Side-chain replacements in a nanobody directed at a DUF3617 family protein

The starting design is a 112-residue nanobody (VHH) modelled against a DUF3617 family protein from Pseudomonadota. It lies across the target's strands and adjoining loops, using all three CDRs and part of its framework. All structures, and the effect of every sequence change, are computed predictions rather than measurements.

Target sequence: MLVLLSGGGSEAAGQPSAGAAPDAIQPGRWKVESTLEDGQRQTAYMCVLPEQAASGSFLRGEIAEGCTIERDEVAGGRIDLALRCASEGGGAMTSRMTGSYTATSYRTENAVDLGAGAPMKANVAGTYASATCQDDDFRLTAD

Starting binder sequence: EVQLVESGGGLVQAGGSLRLSCVASGIPIGFDIAAWYRQPPGNERDWVATIIFVATFYADSVKGRFTVSRDNAKNTLYLQMNSLEPEDTATYYCWDVGRNIWGQGTLVTVSS

Folding the sequences together gives this model.
Amino acid sequence: MLVLLSGGGSEAAGQPSAGAAPDAIQPGRWKVESTLEDGQRQTAYMCVLPEQAASGSFLRGEIAEGCTIERDEVAGGRIDLALRCASEGGGAMTSRMTGSYTATSYRTENAVDLGAGAPMKANVAGTYASATCQDDDFRLTAD
Amino acid sequence: EVQLVESGGGLVQAGGSLRLSCVASGIPIGFDIAAWYRQPPGNERDWVATIIFVATFYADSVKGRFTVSRDNAKNTLYLQMNSLEPEDTATYYCWDVGRNIWGQGTLVTVSS
Repeated sequence: MLVLLSGGGSEAAGQPSAGAAPDAIQPGRWKVESTLEDGQRQTAYMCVLPEQAASGSFLRGEIAEGCTIERDEVAGGRIDLALRCASEGGGAMTSRMTGSYTATSYRTENAVDLGAGAPMKANVAGTYASATCQDDDFRLTAD
Repeated sequence: EVQLVESGGGLVQAGGSLRLSCVASGIPIGFDIAAWYRQPPGNERDWVATIIFVATFYADSVKGRFTVSRDNAKNTLYLQMNSLEPEDTATYYCWDVGRNIWGQGTLVTVSS
């Protein structure tokens, strides 16, 4: 009979750290603060569903036929996402998001290139606010 | 199948305001990553504004005058345009980047 308790009784490990199992953020209401290159600050609230937290999709959104995912690493407290989107209608976007997360916080550096001029940059900080979302919180498309 | 329909364009005097709407039909979409572009007469489409989740970005020529927003419950993307100038005259298009869907456009004419 194999049990997962074999190491638990003999270890003198210190208390778990904030990063001890950072594979998922806590679902619920999150405060998201963005700081743009020009110093403009934007604050919004986002609702993260349990499945979005578990899969890491709270950072990806719905990506379909116009986009290619070039990097997709959201695990182990690490964020490295890159995508490229192009349209025959003249729209173009590339984005890169790098950073880290814990169960109750995340920070990312973001660069977005819309095909004209220098990439736009923003630093984003997310912090867990509560277990209950509000009706007007931003919600990612479910699918 | 999802279609995007822009509305709210028209003729307006310089200094005026208009609010454009982009409504998605069919499957509800949240406009997770979406943009407004415009095409002035005889020119290529130019980027105007982008909303990525909760962050917004604007072309220098419209910053401070235009605001992009969304209403998830109404399946609608908005562009509020204030202090309009004749150079803002164009056909305005919404683009849902994630689904790669464009609307058909709504014409804005700003008279001097």

Numbering is sequential along each chain and follows no antibody scheme. In CDR1, binder Asp32 hydrogen bonds to target Glu62 and Thr141, which belong to separate loops. CDR2 is largely hydrophobic, with binder Ile52, Phe53, Val54 and Phe57 covering a surface that includes target Met93, Val112, Met120 and Phe138. CDR3 and the binder's framework Trp102 meet the target around Ala64 and along the stretch from Cys85 to Ala92. This is the initial working design, meaning the best so far, from which each step is made and against which it is judged.

Step 1 combines Asp32→Leu in CDR1 with Trp95→Asn in CDR3. Besides bonding to target Glu62 and Thr141, the aspartate touches Leu140, while the tryptophan rests on target Ser87, Gly91 and Ala92. The predicted verdict is a severely impaired binder. The variant cannot be placed reliably, so its contacts are unknown. Losing a polar anchor and a broad aromatic surface together is a plausible cause.

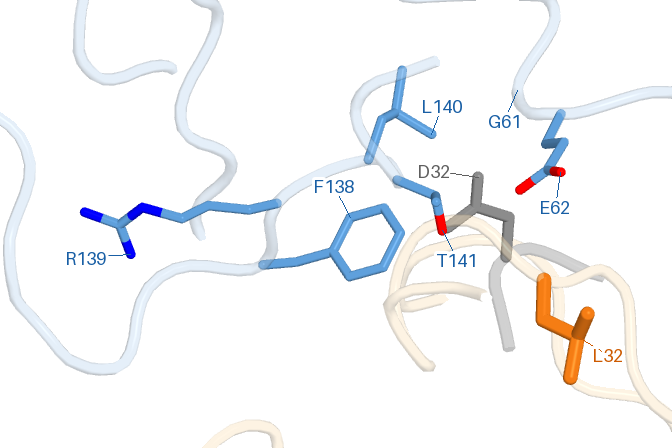
Asp32→Leu with the variant laid onto the earlier pose, showing the old side chain in gray, the new one in orange, and target residues including Glu62, Leu140 and Thr141 in blue. Here and below, any dashes link polar atoms that lie close in one sampled model; a bond that most other predictions lack is treated as absent in the text.

Step 2 makes two CDR2 replacements, Thr56→Asn and Phe57→Ile. The threonine bonds to target Gln42 through both backbone and side chain, and the phenylalanine lies against target Met120 and Ala122. What the pair does to predicted binding is weaken it. Binder Asn56 keeps only the backbone bond, and Ile57 touches target Leu36 and Met120. The pose shifts and binder Asp32 loses its bonds to the target backbone, suggesting that the original residues help orient the whole domain.

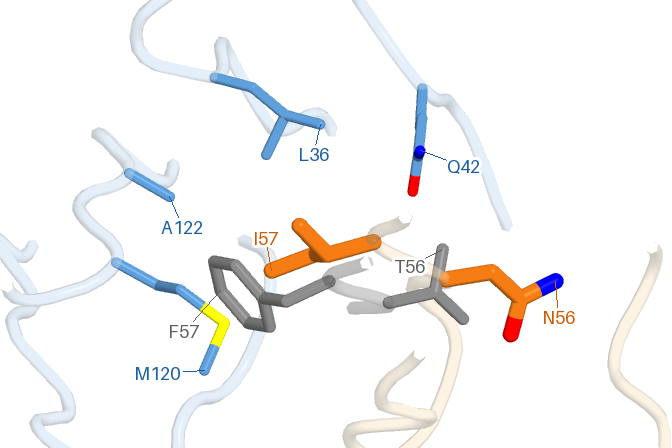
Phe57→Ile and Thr56→Asn beside target Leu36, Gln42, Met120 and Ala122.

Step 3 pairs Asp32→Leu, at the link to target Glu62 and Thr141, with Asn100→Tyr in CDR3, where the asparagine touches target Gly66 and bonds to Ser87. The variant is predicted to be a poorer binder than the working design. In a shifted pose, the tyrosine spreads over target Cys67 and Cys85 and bonds to the backbone from Ala86 to Glu88. The leucine meets target Phe138 and Leu140, but its side chain cannot hydrogen bond, a loss that may outweigh those gains.

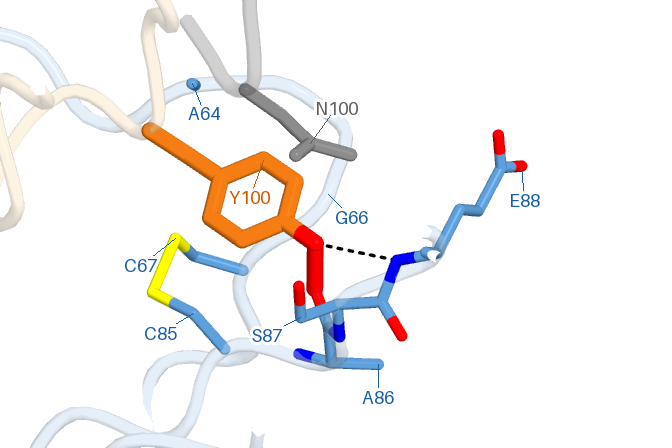
Asn100→Tyr with target Gly66, Cys67 and Cys85 through Glu88.

Step 4 introduces Ile33→Met in CDR1 and Phe53→Tyr in CDR2. The isoleucine contacts target Met93, and the phenylalanine sits among target Leu59, Arg60, Gly61, Phe138 and Leu140. The computed effect is about neutral for binding. The tyrosine retains target Phe138 and Leu140 and bonds to the Leu59 backbone, while the methionine only grazes target Met93. A new hydrogen bond may be offsetting looser packing, and neither replacement is kept.

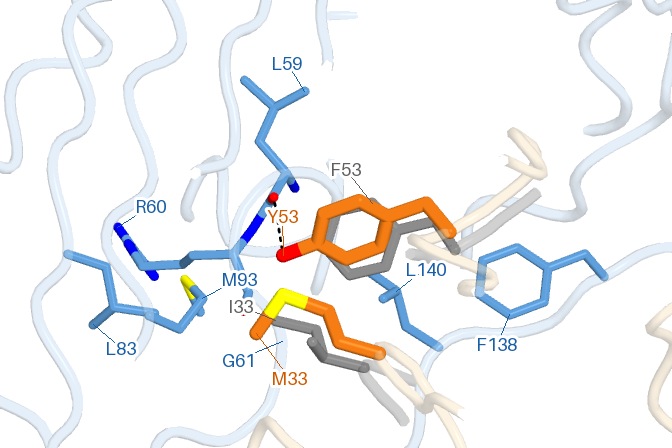
Phe53→Tyr and Ile33→Met among target Leu59, Arg60, Met93, Phe138 and Leu140.

Step 5 makes Asp32→Tyr alone, again at the residue that bonds to target Glu62 and Thr141. The modelled verdict is an impaired binder. The ring lies against target Leu4 and Leu140 without making those bonds, and the shifted pose draws binder Phe53 away from target Leu59 and Arg60. This isolates position 32 and suggests that a compact carboxylate, able to accept bonds from backbone and hydroxyl groups, suits it better than bulk.

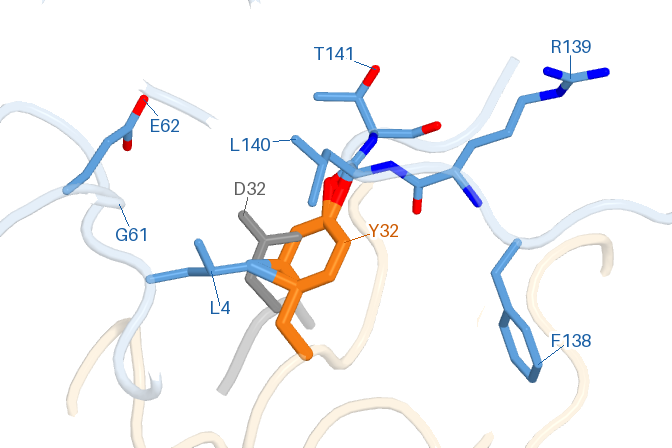
Asp32→Tyr near target Leu4, Glu62, Leu140 and Thr141.

Step 6 couples Asp32→Thr with Gly98→Tyr in CDR3. The aspartate bridges the two target loops, and the glycine shares a backbone hydrogen bond with target Ala64. These replacements are expected to weaken binding. The tyrosine reaches target Glu62 and Ile63 and bonds to the Glu62 backbone, but the threonine merely brushes target Leu2. Being small and polar may not be enough at position 32, although losing the flexible glycine could also contribute.

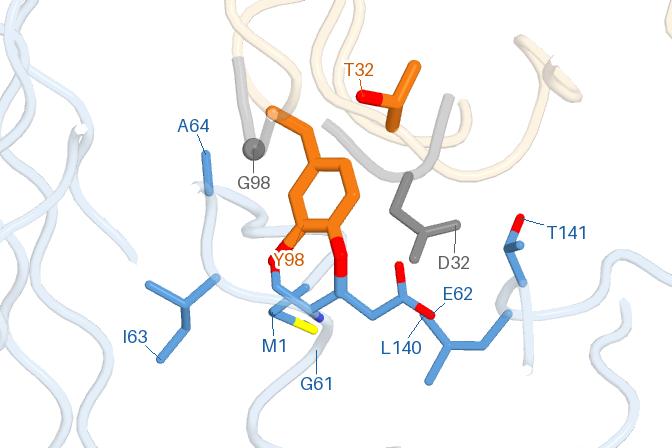
Gly98→Tyr and Asp32→Thr with target Glu62, Ile63, Ala64, Leu140 and Thr141.

Step 7 combines Ile29→Asn in CDR1 with Trp95→Ser. The isoleucine has only marginal contact with target Thr141, and the tryptophan covers target Ser87, Gly91 and Ala92. The variant is predicted to be a far poorer binder than the working design. No dependable pose emerges. As in step 1, a small polar residue replaces the tryptophan, which suggests that its flat ring matters over these small target residues, though neither step isolates it.

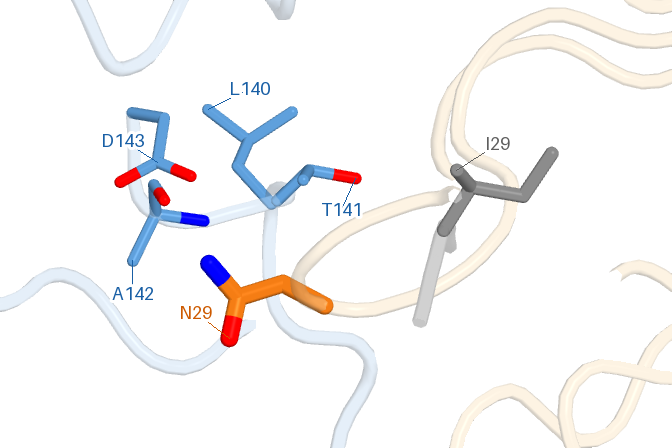
Ile29→Asn with the variant laid onto the earlier pose, beside target Leu140 through Asp143.

Step 8 makes Ile29→Thr and Asn100→Asp. The isoleucine skims target Thr141, while the asparagine touches target Gly66 and bonds to Ser87. The predicted effect is favorable for binding. The aspartate keeps a bond to target Ser87 and adds one to the Glu88 backbone, whereas the threonine stays peripheral. A carboxylate is a good acceptor for backbone amides, so position 100 offers a possible explanation, but the two effects are not separated. Both replacements enter the working design.

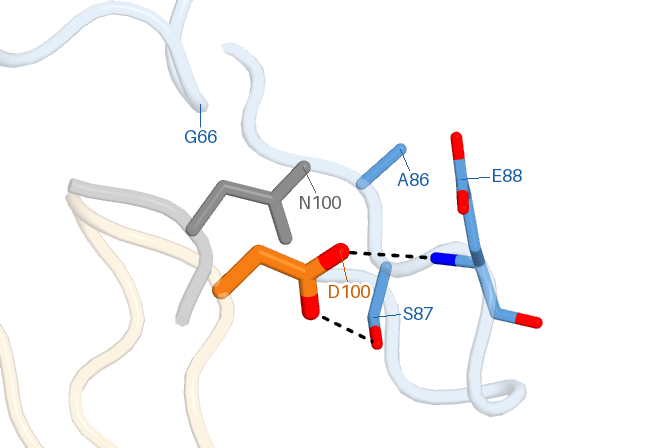
Asn100→Asp beside target Gly66, Ala86, Ser87 and Glu88.

Step 9 introduces Phe53→Ile and Asp100→Ile. The phenylalanine now contacts target Leu59, Arg60, Ile63, Leu83, Met97 and Leu140, and the aspartate bonds to target Ser87 and Glu88. The computed verdict is an impaired binder. The pose moves, with binder Ile53 against target Met46 and Phe138, and binder Ile100 against target Cys85 through Ser87. The lost hydrogen bonds at position 100 may be responsible, as may the altered fit at 53.

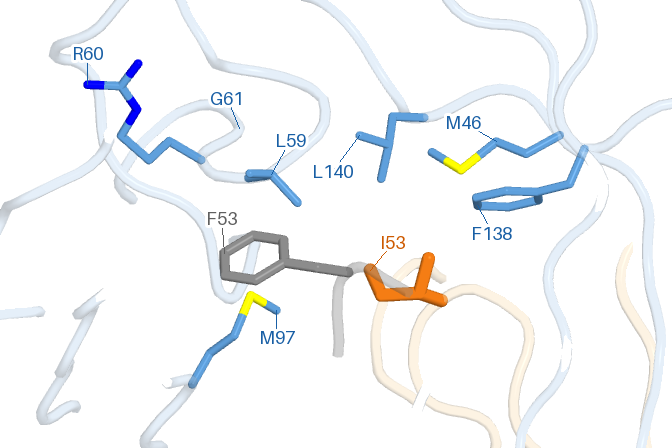
Phe53→Ile among target Met46, Leu59, Arg60, Met97, Phe138 and Leu140.

Step 10 makes Tyr58→Trp in CDR2, where the tyrosine touches target Leu36 and bonds to Gln42. What this does to predicted binding is leave it about as it is. The tryptophan makes only glancing contact with target Gln42 and Met120, while binder Gly98 regains its backbone bond to target Ala64. The tyrosine's contacts appear dispensable, but the replacement offers no advantage and is not kept.

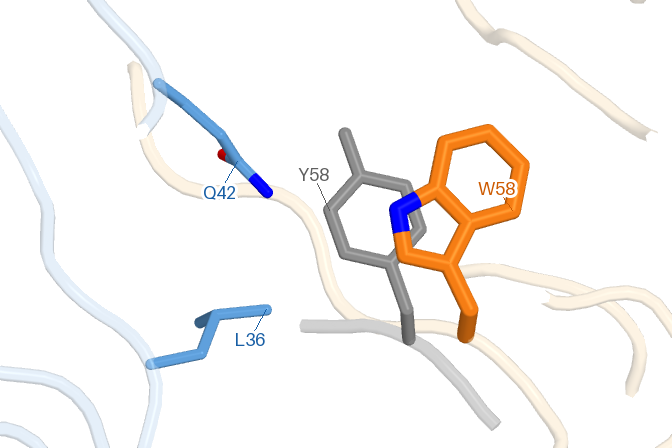
Tyr58→Trp next to target Leu36 and Gln42.

Step 11 pairs Ile33→Val, at the contact with target Met93, with Tyr58→Lys, at the contact with target Leu36 and Gln42. The result is expected to bind more poorly than the working design. The valine still reaches target Met93, and the lysine finds no stable partner. A smaller hydrophobic side chain or an added positive charge could be costly, but the contacts do not settle which.

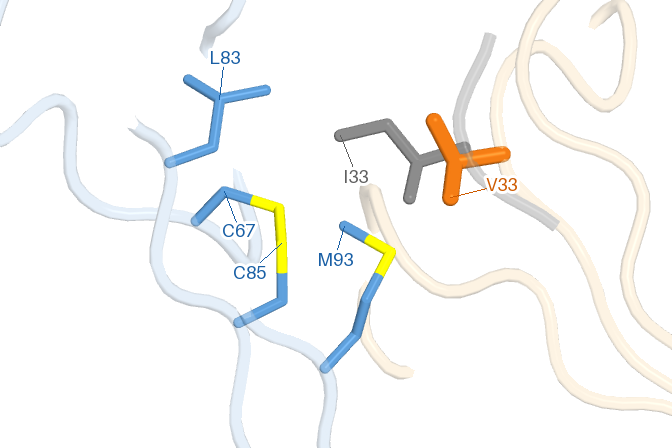
Ile33→Val with target Cys67, Leu83, Cys85 and Met93.

Step 12 makes Ala55→Thr in CDR2, where the alanine lies against target Asn110. The modelled effect is favorable for binding. The threonine rests against target Ser34, in a strand, and hydrogen bonds to it. Binder Asp32 and Phe53 also gain contact with target Gly61, and binder Gly98 bonds to target Ala64. A short hydroxyl-bearing side chain probably complements the serine and helps seat the neighboring loops. The replacement is carried forward.

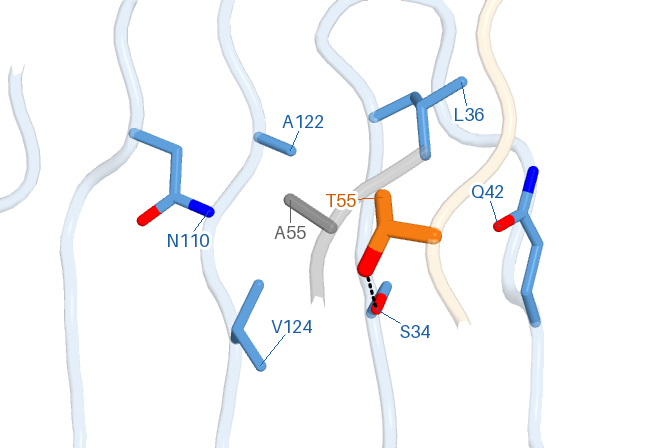
Ala55→Thr near target Ser34, Leu36, Gln42 and Asn110.

Step 13 combines Gly30→Asn in CDR1 with Phe53→Val. The glycine now only skims target Phe138 and Thr141, and the phenylalanine contacts target Leu59 through Gly61, Phe138 and Leu140. The predicted verdict is an improved binder. The asparagine bonds to the backbone of target Arg139 and Leu140, and its own backbone bonds to target Thr141. The valine keeps most of the ring's partners and adds target Met46. A firmer hold on the target loop with packing preserved is a likely explanation, and both replacements join the working design.

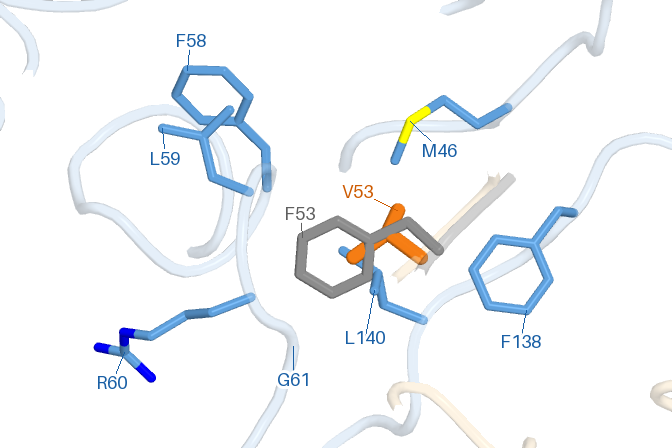
Phe53→Val among target Met46, Leu59, Arg60, Phe138 and Leu140.

Step 14 makes Phe31→Asp in CDR1, at a residue in only faint contact with target Thr141. This replacement is computed to weaken binding. The aspartate has no lasting target contact, the pose shifts, and binder Asn30 loses its bonds to target Arg139 and Leu140. The phenylalanine may therefore act indirectly, supporting the loop shape that presents its neighbors to the target.

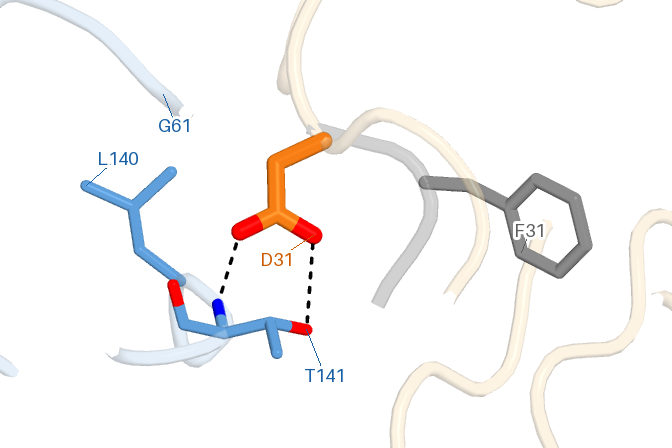
Phe31→Asp with target Gly61, Leu140 and Thr141.

Step 15 introduces Asn30→Phe in CDR1 and Ile52→Phe in CDR2. The asparagine holds target Arg139 through Thr141, and the isoleucine touches target Met93 and Val112. The variant is predicted to be a poorer binder than the working design. Binder Phe30 finds no steady partner, while Phe52 meets target Ser95, Met97, Asn110 and Val112. The pose shifts and binder Asp32 loses its bond to target Glu62. Either the missing amide or the added bulk could be unseating CDR1.

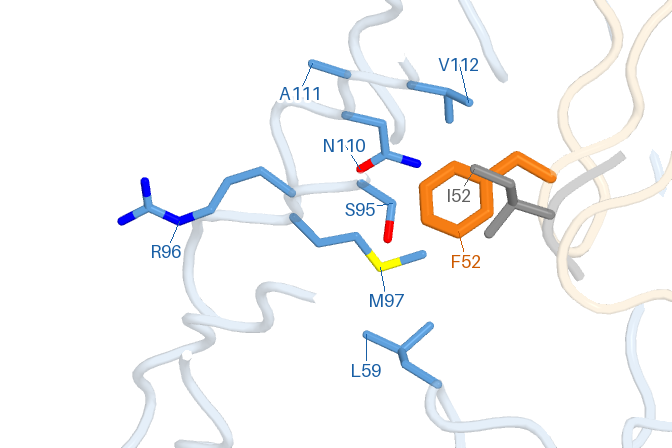
Ile52→Phe beside target Ser95, Met97, Asn110 and Val112.

Step 16 makes Phe57→Tyr and Tyr58→Glu. The phenylalanine lies on target Val112, Met120 and Ala122, while binder Tyr58 now just grazes target Gln40, Gln42 and Met120. The expected effect is roughly neutral for binding. Binder Tyr57 preserves the ring's contacts, adds target Leu114 and bonds to target Asn110, and the glutamate stays at the margin. The new bond may only repay the cost of removing a hydroxyl from water. The working design is unchanged.

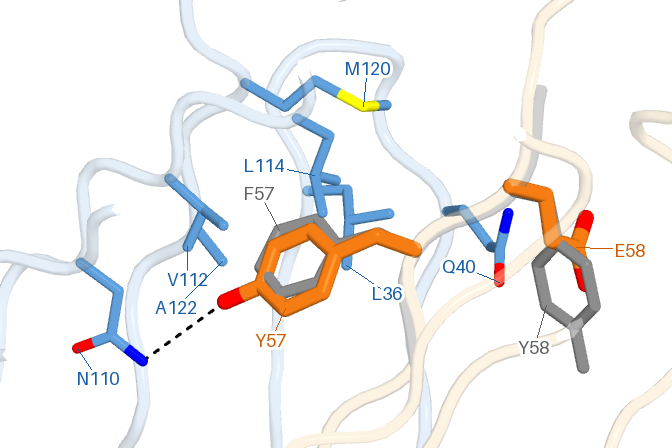
Phe57→Tyr and Tyr58→Glu with target Gln40, Asn110, Val112, Leu114, Met120 and Ala122.

Step 17 pairs Phe57→Trp, on the patch formed by target Val112, Met120 and Ala122, with Val97→Trp in CDR3, where the valine touches target Cys85. The modelled verdict is a greatly impaired binder. Binder Trp57 meets target Leu36, Met120 and Lys121, bonding to the lysine's backbone, and binder Trp97 contacts target Cys85 and Met93. The two large rings probably force the accompanying change of pose, in which binder Asp32 parts from target Gly61 and Glu62.

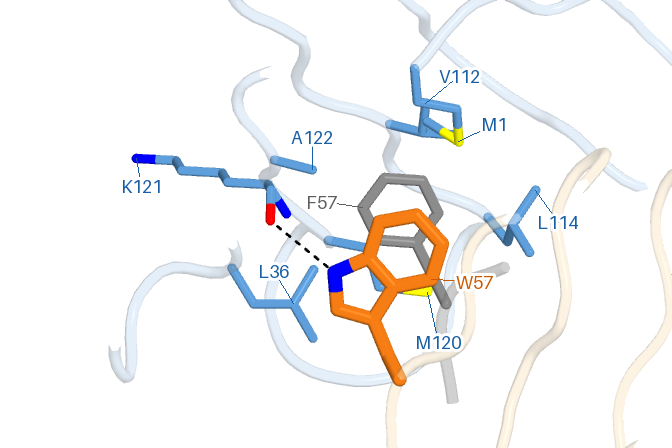
Phe57→Trp near target Leu36, Val112, Met120, Lys121 and Ala122.

Step 18 combines Asn30→Met with Tyr58→Arg. The asparagine bonds along target Arg139 through Thr141, and the tyrosine lightly touches target Gln40, Gln42 and Met120. What the pair does to predicted binding is weaken it. The arginine bonds to target Gln40, but the methionine makes no stable contact, and in the shifted pose binder Asp32 releases target Leu140 and Thr141. A bond at the rim apparently does not make up for a loosened CDR1.

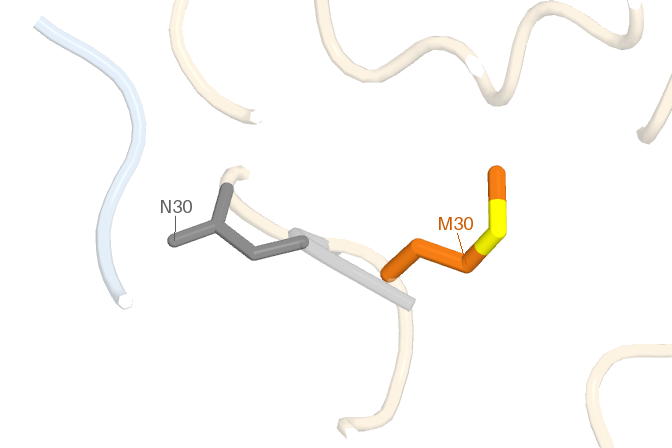
Asn30→Met with the old binder laid onto the new pose and no target residue close enough to be drawn.

The best design overall is the one formed in step 13, which carries Ile29→Thr, Gly30→Asn, Phe53→Val, Ala55→Thr and Asn100→Asp. It is predicted to bind far better than the starting design, and its interface is modelled with confidence.

Final binder sequence: EVQLVESGGGLVQAGGSLRLSCVASGIPTNFDIAAWYRQPPGNERDWVATIIVVTTFYADSVKGRFTVSRDNAKNTLYLQMNSLEPEDTATYYCWDVGRDIWGQGTLVTVSS

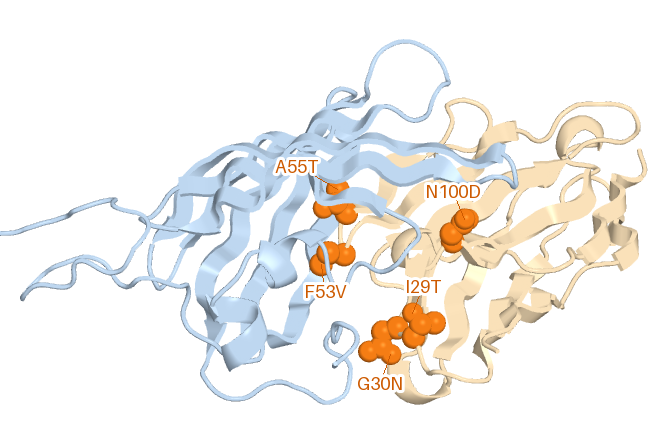
The whole final complex, with the target in pale blue, the binder in pale orange and the side chains that differ from the start as orange spheres.

Against this target, the predictions favor short polar side chains that hydrogen bond around a hydrophobic center. Binder Asn30 and Asp32 hold the target loop from Arg139 to Thr141, with the aspartate also reaching the backbone of target Glu62. Binder Thr55 pairs with target Ser34, and binder Asp100 with target Ser87. Single replacements support the choices at positions 32 and 55, whereas the evidence at 30 and 100 comes from pairs.

In the center, the predictions favor moderately sized aliphatic residues at binder positions 33, 52, 53 and 97, although 53 also accommodates an aromatic ring. They favor phenylalanine or tyrosine at 57, over target Val112, Met120 and Ala122, and tryptophan at 95, over target Ser87, Gly91 and Ala92. Binder Phe31 is worth retaining despite having little direct contact. Position 58 tolerates tryptophan or glutamate, while lysine and arginine there appear only in pairs predicted to bind less well.

The changes to avoid are trading the polar anchors for hydrophobic residues, shrinking binder Trp95, and enlarging positions 57 and 97 together. New local contacts are a poor guide by themselves, since every variant modelled in a shifted pose is predicted to bind worse, whatever contacts it gains.